# Editing a minibinder against TcrA

The target was the transcriptional regulatory protein TcrA from Planctomycetota, or possibly one domain of it. Its binding site spanned helices and neighboring loops, with both hydrophobic and charged side chains.

Target sequence: MEESLSFKILIVEDQRALRMVMSRLLTKLGHQVEAVESGPAAIAALDQFCPEVIFSDISMPEMNGYELVRLLRQREELTGTYFVAMTGMGKQSDDDSVRDSRFDEHLVKPVDVERLQQLFEQLSRR

Starting minibinder, 77 residues: NRSRRRARLEALKMLVDELAEMLEGGEIDPEELRYLVRYLFEQAKKLKDDDRREILRRLVEIVSAGMSRFIKEELRQ

At the start, binder helix 1 ran past the target's Glu114, Lys28, Leu25 and Arg24, while helix 2 reached from the target's Arg16 and Val21 to its Pro110–Val113 stretch. All structures and binding effects here came from computation, not measurement.

## Candidate 1: E18D, L36E, Y39K

Should E18D, L36E and Y39K be made together, recognition of the target was predicted to deteriorate sharply. Binder Tyr39, on helix 2, had rested against target Val21, Leu25 and Pro110 and hydrogen-bonded to the Val111 backbone. Binder Leu36 had grazed target Val21, and Glu18 on helix 1 had formed a salt bridge with target Arg24.

The variant could not be placed reliably on the target. Two new charges facing a hydrophobic surface were a plausible cause, though no edit was isolated. The starting design stayed.

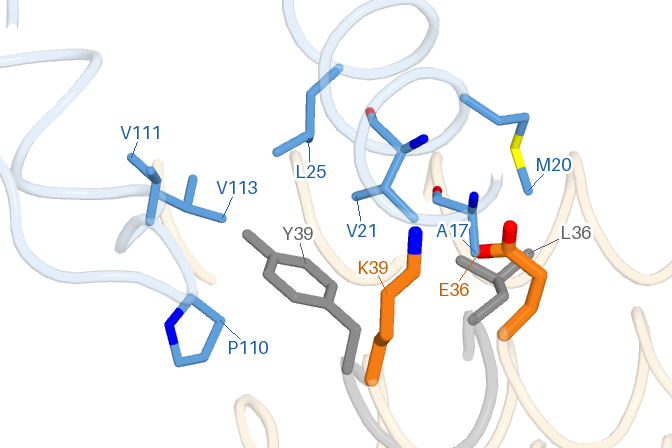
Y39K and L36E laid onto the earlier pose, with old side chains gray, new ones orange, and target residues including Val21, Leu25 and Pro110 blue. Each close-up shows one of several predicted models, with close polar atoms joined by dashes; the text follows the consensus of the predictions, so the two can differ.

## Candidate 2: R8Q, L15N, Y39Q

Upon R8Q, L15N and Y39Q, the complex was predicted to form far less readily. On binder helix 1, Arg8 had paired with target Asp112 and Glu114, and Leu15 had leaned on target Leu25. Neutral amides could reproduce neither the arginine's charge nor the nonpolar surfaces of the leucine and tyrosine. No trustworthy bound arrangement emerged to show which loss mattered, and the edits were dropped.

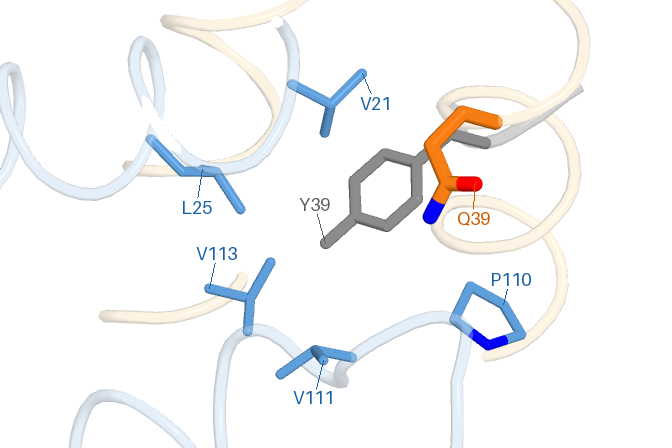
Y39Q laid onto the earlier pose, beside target Val21, Leu25, Pro110 and Val111.

## Candidate 3: R4Q, K46H

With R4Q and K46H installed, the design was expected to prove a roughly equivalent binder. Arg4 on binder helix 1 had made a salt bridge with target Glu121, and Lys46 on helix 2 another with target Asp112. The glutamine only brushed target Glu114 and Gln118, and the histidine found no lasting partner. Both bridges seemed dispensable, although shifts elsewhere may have compensated. Neither edit was kept.

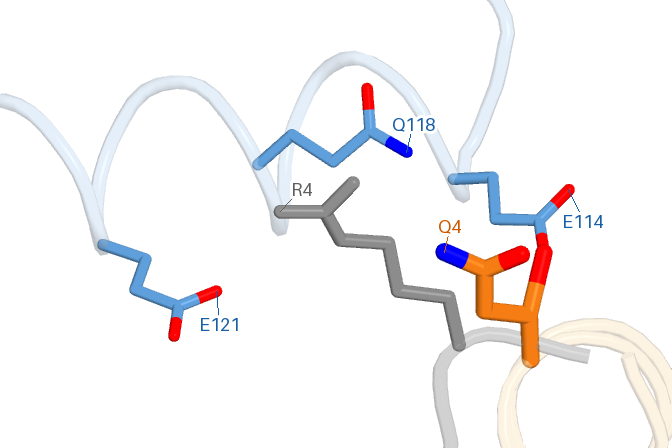
R4Q with target Glu114, Gln118 and Glu121.

## Candidate 4: L15R, M22S

Taken as a pair, L15R and M22S appeared to disfavor predicted binding strongly. On binder helix 1, Leu15 had covered target Leu25, and Met22 had lain along target Arg24. An arginine would bring charge to a hydrophobic spot beside basic target residues, while serine offers little packing surface. That remained an inference, since the variant had no dependable placement, and the starting design stood.

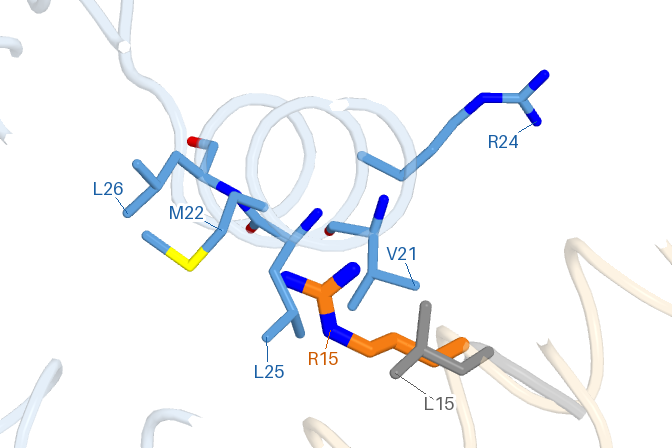
L15R laid onto the earlier pose, near target Val21, Arg24 and Leu25.

## Candidate 5: D29S, I71R

The modelled interaction of the D29S, I71R variant gained strength over the running best. Asp29, in the binder loop between helices 1 and 2, gave up its salt bridge to target Arg16. Neither the new serine nor position 71, on binder helix 3, held a persistent target contact.

Elsewhere, binder Glu27 gained a backbone hydrogen bond with target Arg16, and binder Leu36 and Met14 met target Ala17 and Arg24, respectively. The binder may have settled differently, but direct contacts did not explain the gain. Both edits were carried forward.

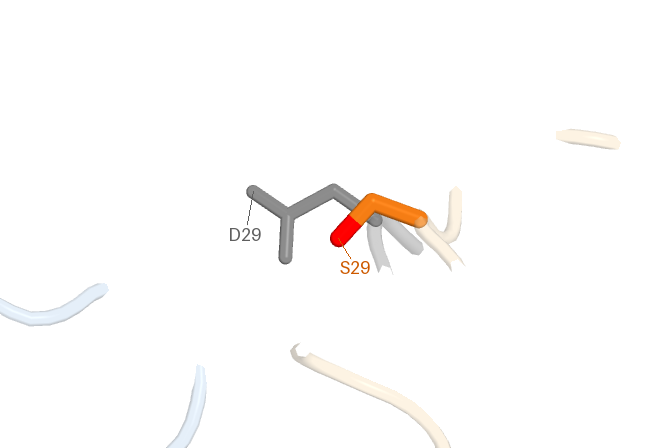
D29S with the old binder laid onto the new pose and no target residue close enough to draw.

## Candidate 6: R8A, E27Q

Should R8A and E27Q be introduced, recognition was expected to deteriorate. Binder Arg8 lost its salt bridges to target Asp112 and Glu114, and the alanine scarcely reached target Val113 and Gln117. In the binder loop, Gln27 preserved the backbone hydrogen bond with target Arg16. The contacts pointed toward the missing arginine, but removing a negative charge near target Arg16 could also have cost something. Both edits were discarded.

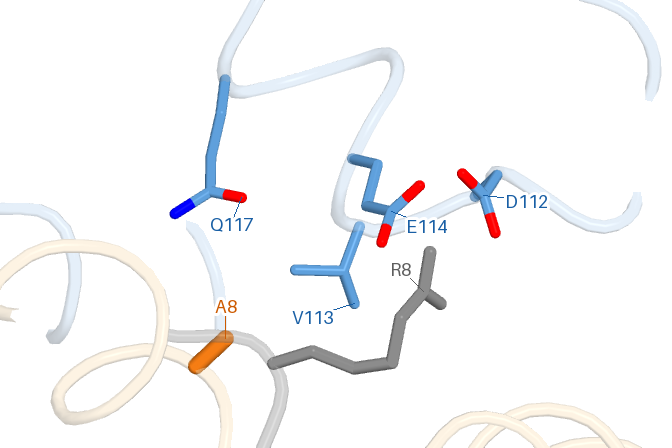
R8A with target Asp112, Val113, Glu114 and Gln117.

## Candidate 7: M14A, L15A, Q43N

Upon M14A, L15A and Q43N, the complex was predicted to form far more readily. On binder helix 1, Ala14 still touched target Lys28 and Ala15 target Leu25, though their respective contacts with target Arg24 and Val21 lapsed. On helix 2, Asn43 lost a hydrogen bond to target Asp112 but kept the one to the Val113 backbone and now packed against that valine.

Binder Arg4 and Arg8 also gained hydrogen bonds with target Gln117, while salt bridges from binder Arg8 to target Asp112 and from binder Glu32 to target Arg16 disappeared. All three edits shortened side chains, perhaps letting the helices seat more closely, but none could be credited alone. All entered the running best.

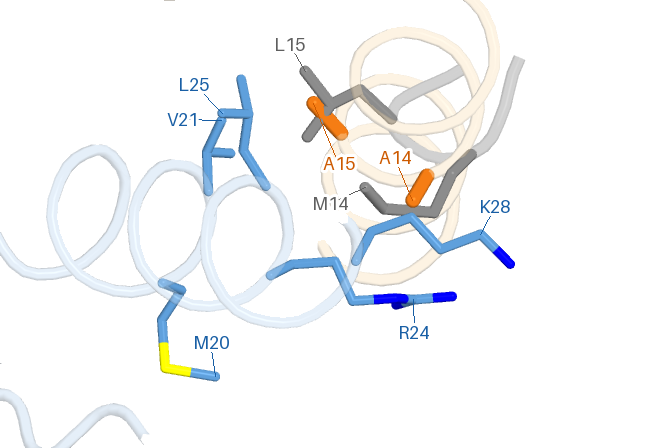
L15A and M14A with target Val21, Arg24, Leu25 and Lys28.

## Candidate 8: M22L

With M22L installed, the design was expected to prove a superior binder. Met22, late in binder helix 1, by now sat against target Ala17 and Met20, and leucine kept both partners. Binder Glu32 additionally hydrogen-bonded to the target's Ala17 backbone and contacted its Leu18. A branched, less flexible side chain probably fitted this nonpolar patch at a smaller cost in ordering. The edit was kept.

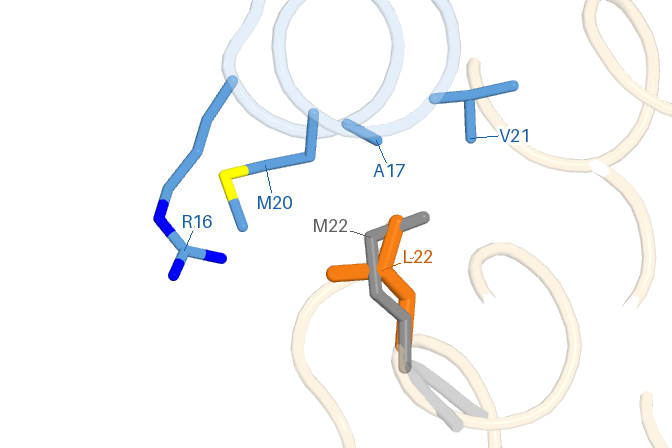
M22L with target Arg16, Ala17, Met20 and Val21.

## Candidate 9: E10K, E27K

Taken together, E10K and E27K appeared to disfavor computed binding. Glu27 in the binder loop had come to form a salt bridge with target Arg16, and lysine put a positive charge there instead. Position 10 on helix 1 still touched target Lys28, now also with a like charge. Repulsion was the likely explanation, most visibly at target Arg16, and the pair was set aside.

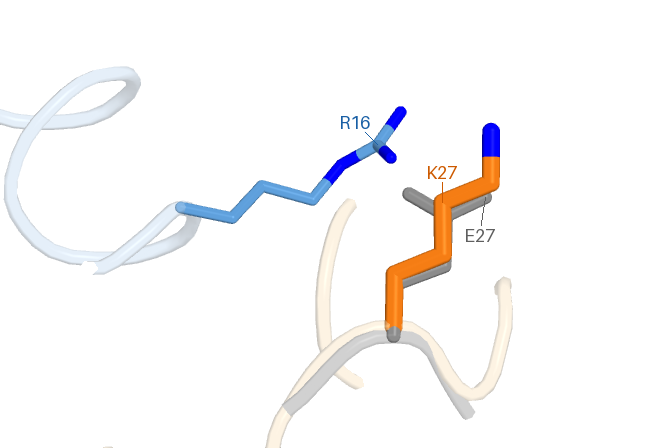
E27K beside target Arg16.

## Candidate 10: L12Q

The predicted interaction of the L12Q variant lost strength against the running best. Leu12 on binder helix 1 had only skimmed target Leu25 and Val113, and glutamine retained just the light touch on the valine. Such faint contacts explained little; the leucine may have supported the binder's own fold. Leucine was retained.

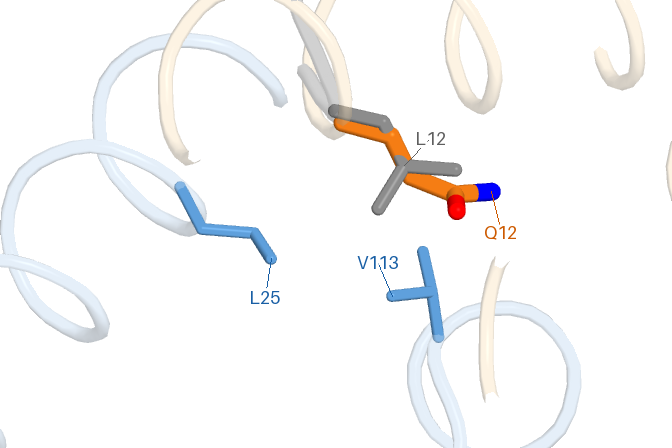
L12Q with target Leu25 and Val113.

## Candidate 11: A14L, E18D, R38E

Should A14L, E18D and R38E be combined, recognition was predicted to deteriorate. On binder helix 1, Leu14 kept target Lys28 but lost Arg24, while Asp18 held its salt bridge to target Arg24 but no longer reached Val21. Position 38 on helix 2 stayed at the margin, near target Met89.

Binder Ala11 and Ala15 both came away from target Leu25, suggesting that helix 1 sat less snugly. The bulkier leucine or the shorter acid could each have contributed, and none of the edits was adopted.

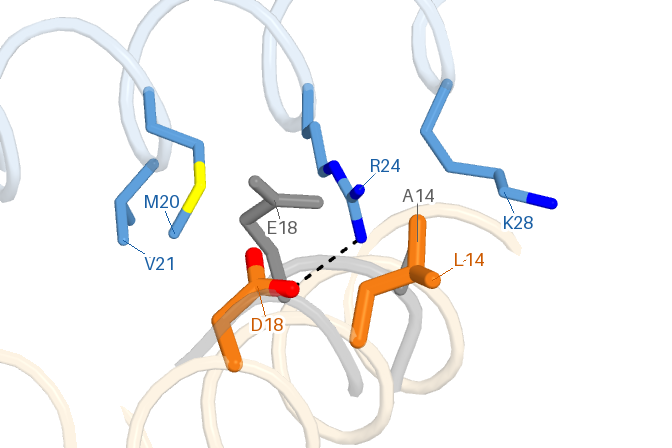
E18D and A14L with target Met20, Val21, Arg24 and Lys28.

## Candidate 12: E18D

Taken on its own, E18D appeared to disfavor modelled binding. Binder Glu18 had stretched across target Met20, Val21 and Arg24. Aspartate, one methylene shorter, preserved the salt bridge but again lost the valine, and binder Ala11 parted from target Lys28 and Leu29. Charge alone thus seemed insufficient without the reach to pack, and glutamate stayed.

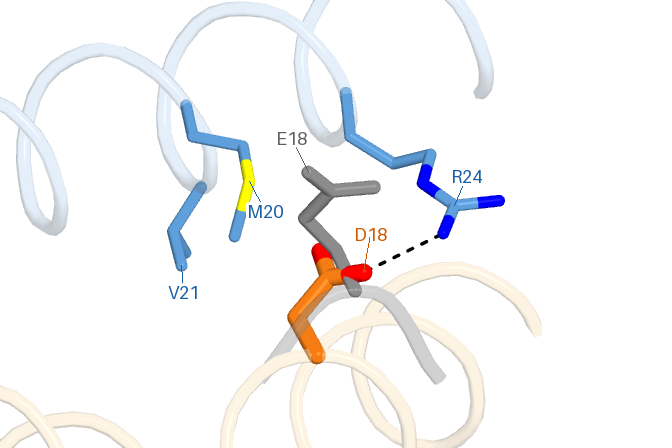
E18D with target Met20, Val21 and Arg24.

## Candidate 13: E32N

With E32N installed, the design was expected to bind about as well as the running best. Early in binder helix 2, Glu32 had hydrogen-bonded to the target's Ala17 backbone. Asparagine bonded to target Gln15 instead and remained against Leu18. One polar contact apparently stood in for another, and the edit was not taken up.

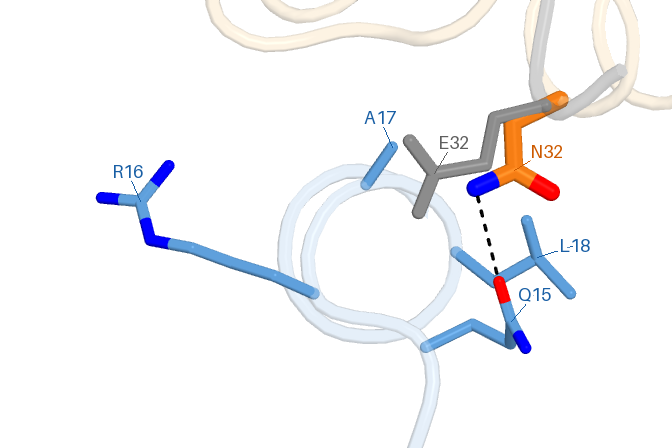
E32N with target Gln15, Arg16, Ala17 and Leu18.

## Candidate 14: N1S, S3A

Taken together, N1S and S3A appeared neutral for predicted binding. These positions, at the binder's amino terminus and the start of helix 1, made no sustained contact with the target before or after, which fitted the outcome. The running best was unchanged.

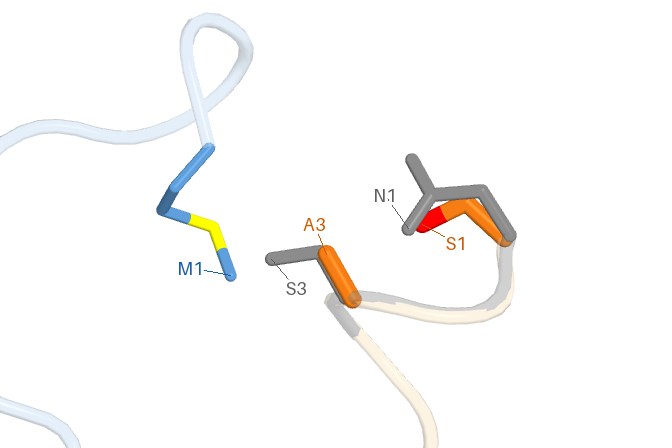
S3A and N1S with target Met1.

## Candidate 15: K46R

The computed interaction of the K46R variant roughly kept the strength of the running best. Lys46 on binder helix 2 had packed against target Asp112 and paired with its charge. Arginine lost that packing but bridged to both Asp112 and Glu114 of the target. The added ion pair brought no evident benefit, as is common where water competes, and lysine remained.

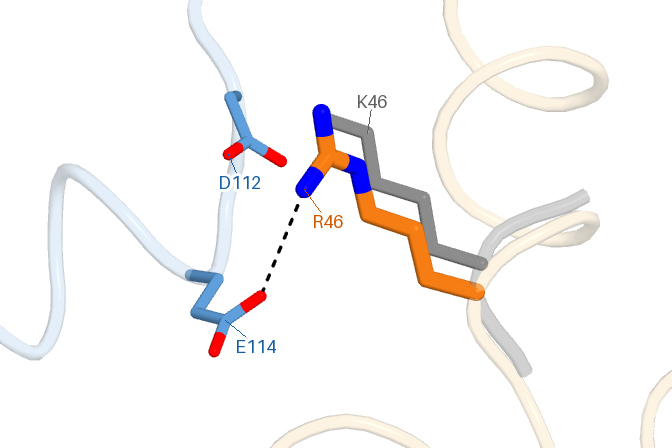
K46R with target Asp112 and Glu114.

## Candidate 16: E18Q

Should E18Q be made, recognition was predicted to continue essentially unaltered. Glutamine on binder helix 1 gave up the salt bridge to target Arg24 but still lay across Met20, Val21 and Arg24. Set beside E18D, which kept the charge and fared worse, this suggested that length and packing mattered more than charge here. The edit was not carried forward.

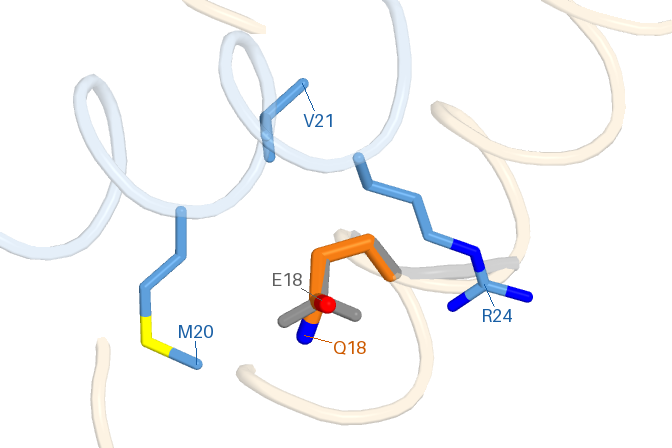
E18Q with target Met20, Val21 and Arg24.

## The best design and what the target favored

Candidate 8 was the best overall, carrying M14A, L15A, M22L, D29S, Q43N and I71R. It was predicted to bind far better than the start, with a confidently modelled interface.

Final sequence: NRSRRRARLEALKAAVDELAELLEGGEISPEELRYLVRYLFENAKKLKDDDRREILRRLVEIVSAGMSRFRKEELRQ

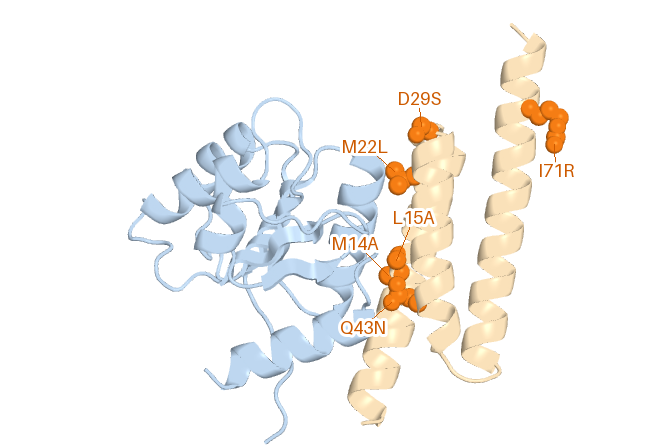
The final complex, with the target pale blue, the binder pale orange, and side chains that differ from the start as orange spheres.

On binder helix 1, the predictions favored a compact face, with alanines at 11, 14 and 15 against the target surface around Leu25 and Lys28, although none was tested singly. They preferred the reach of glutamate or glutamine at 18, and leucine at 22 over target Ala17 and Met20. On helix 2, the favored design placed Tyr35, Leu36 and Tyr39 across target Leu18, Val21, Leu25 and Pro110, with binder Tyr39 and Asn43 hydrogen-bonding to the target backbone at Val111 and Val113, respectively.

Among the binder's charges, paired edits supported keeping Arg8, near target Glu114 and Gln117, and an acid at 27, facing target Arg16. Binder positions 4, 32 and 46 tolerated the changes tried. The predictions argued against shortening the side chain at binder position 18, making Leu12 polar, or setting lysines opposite the target's basic residues. The largest predicted losses all came from combinations that put polar or charged side chains at binder position 15 or 39, over the target's hydrophobic center.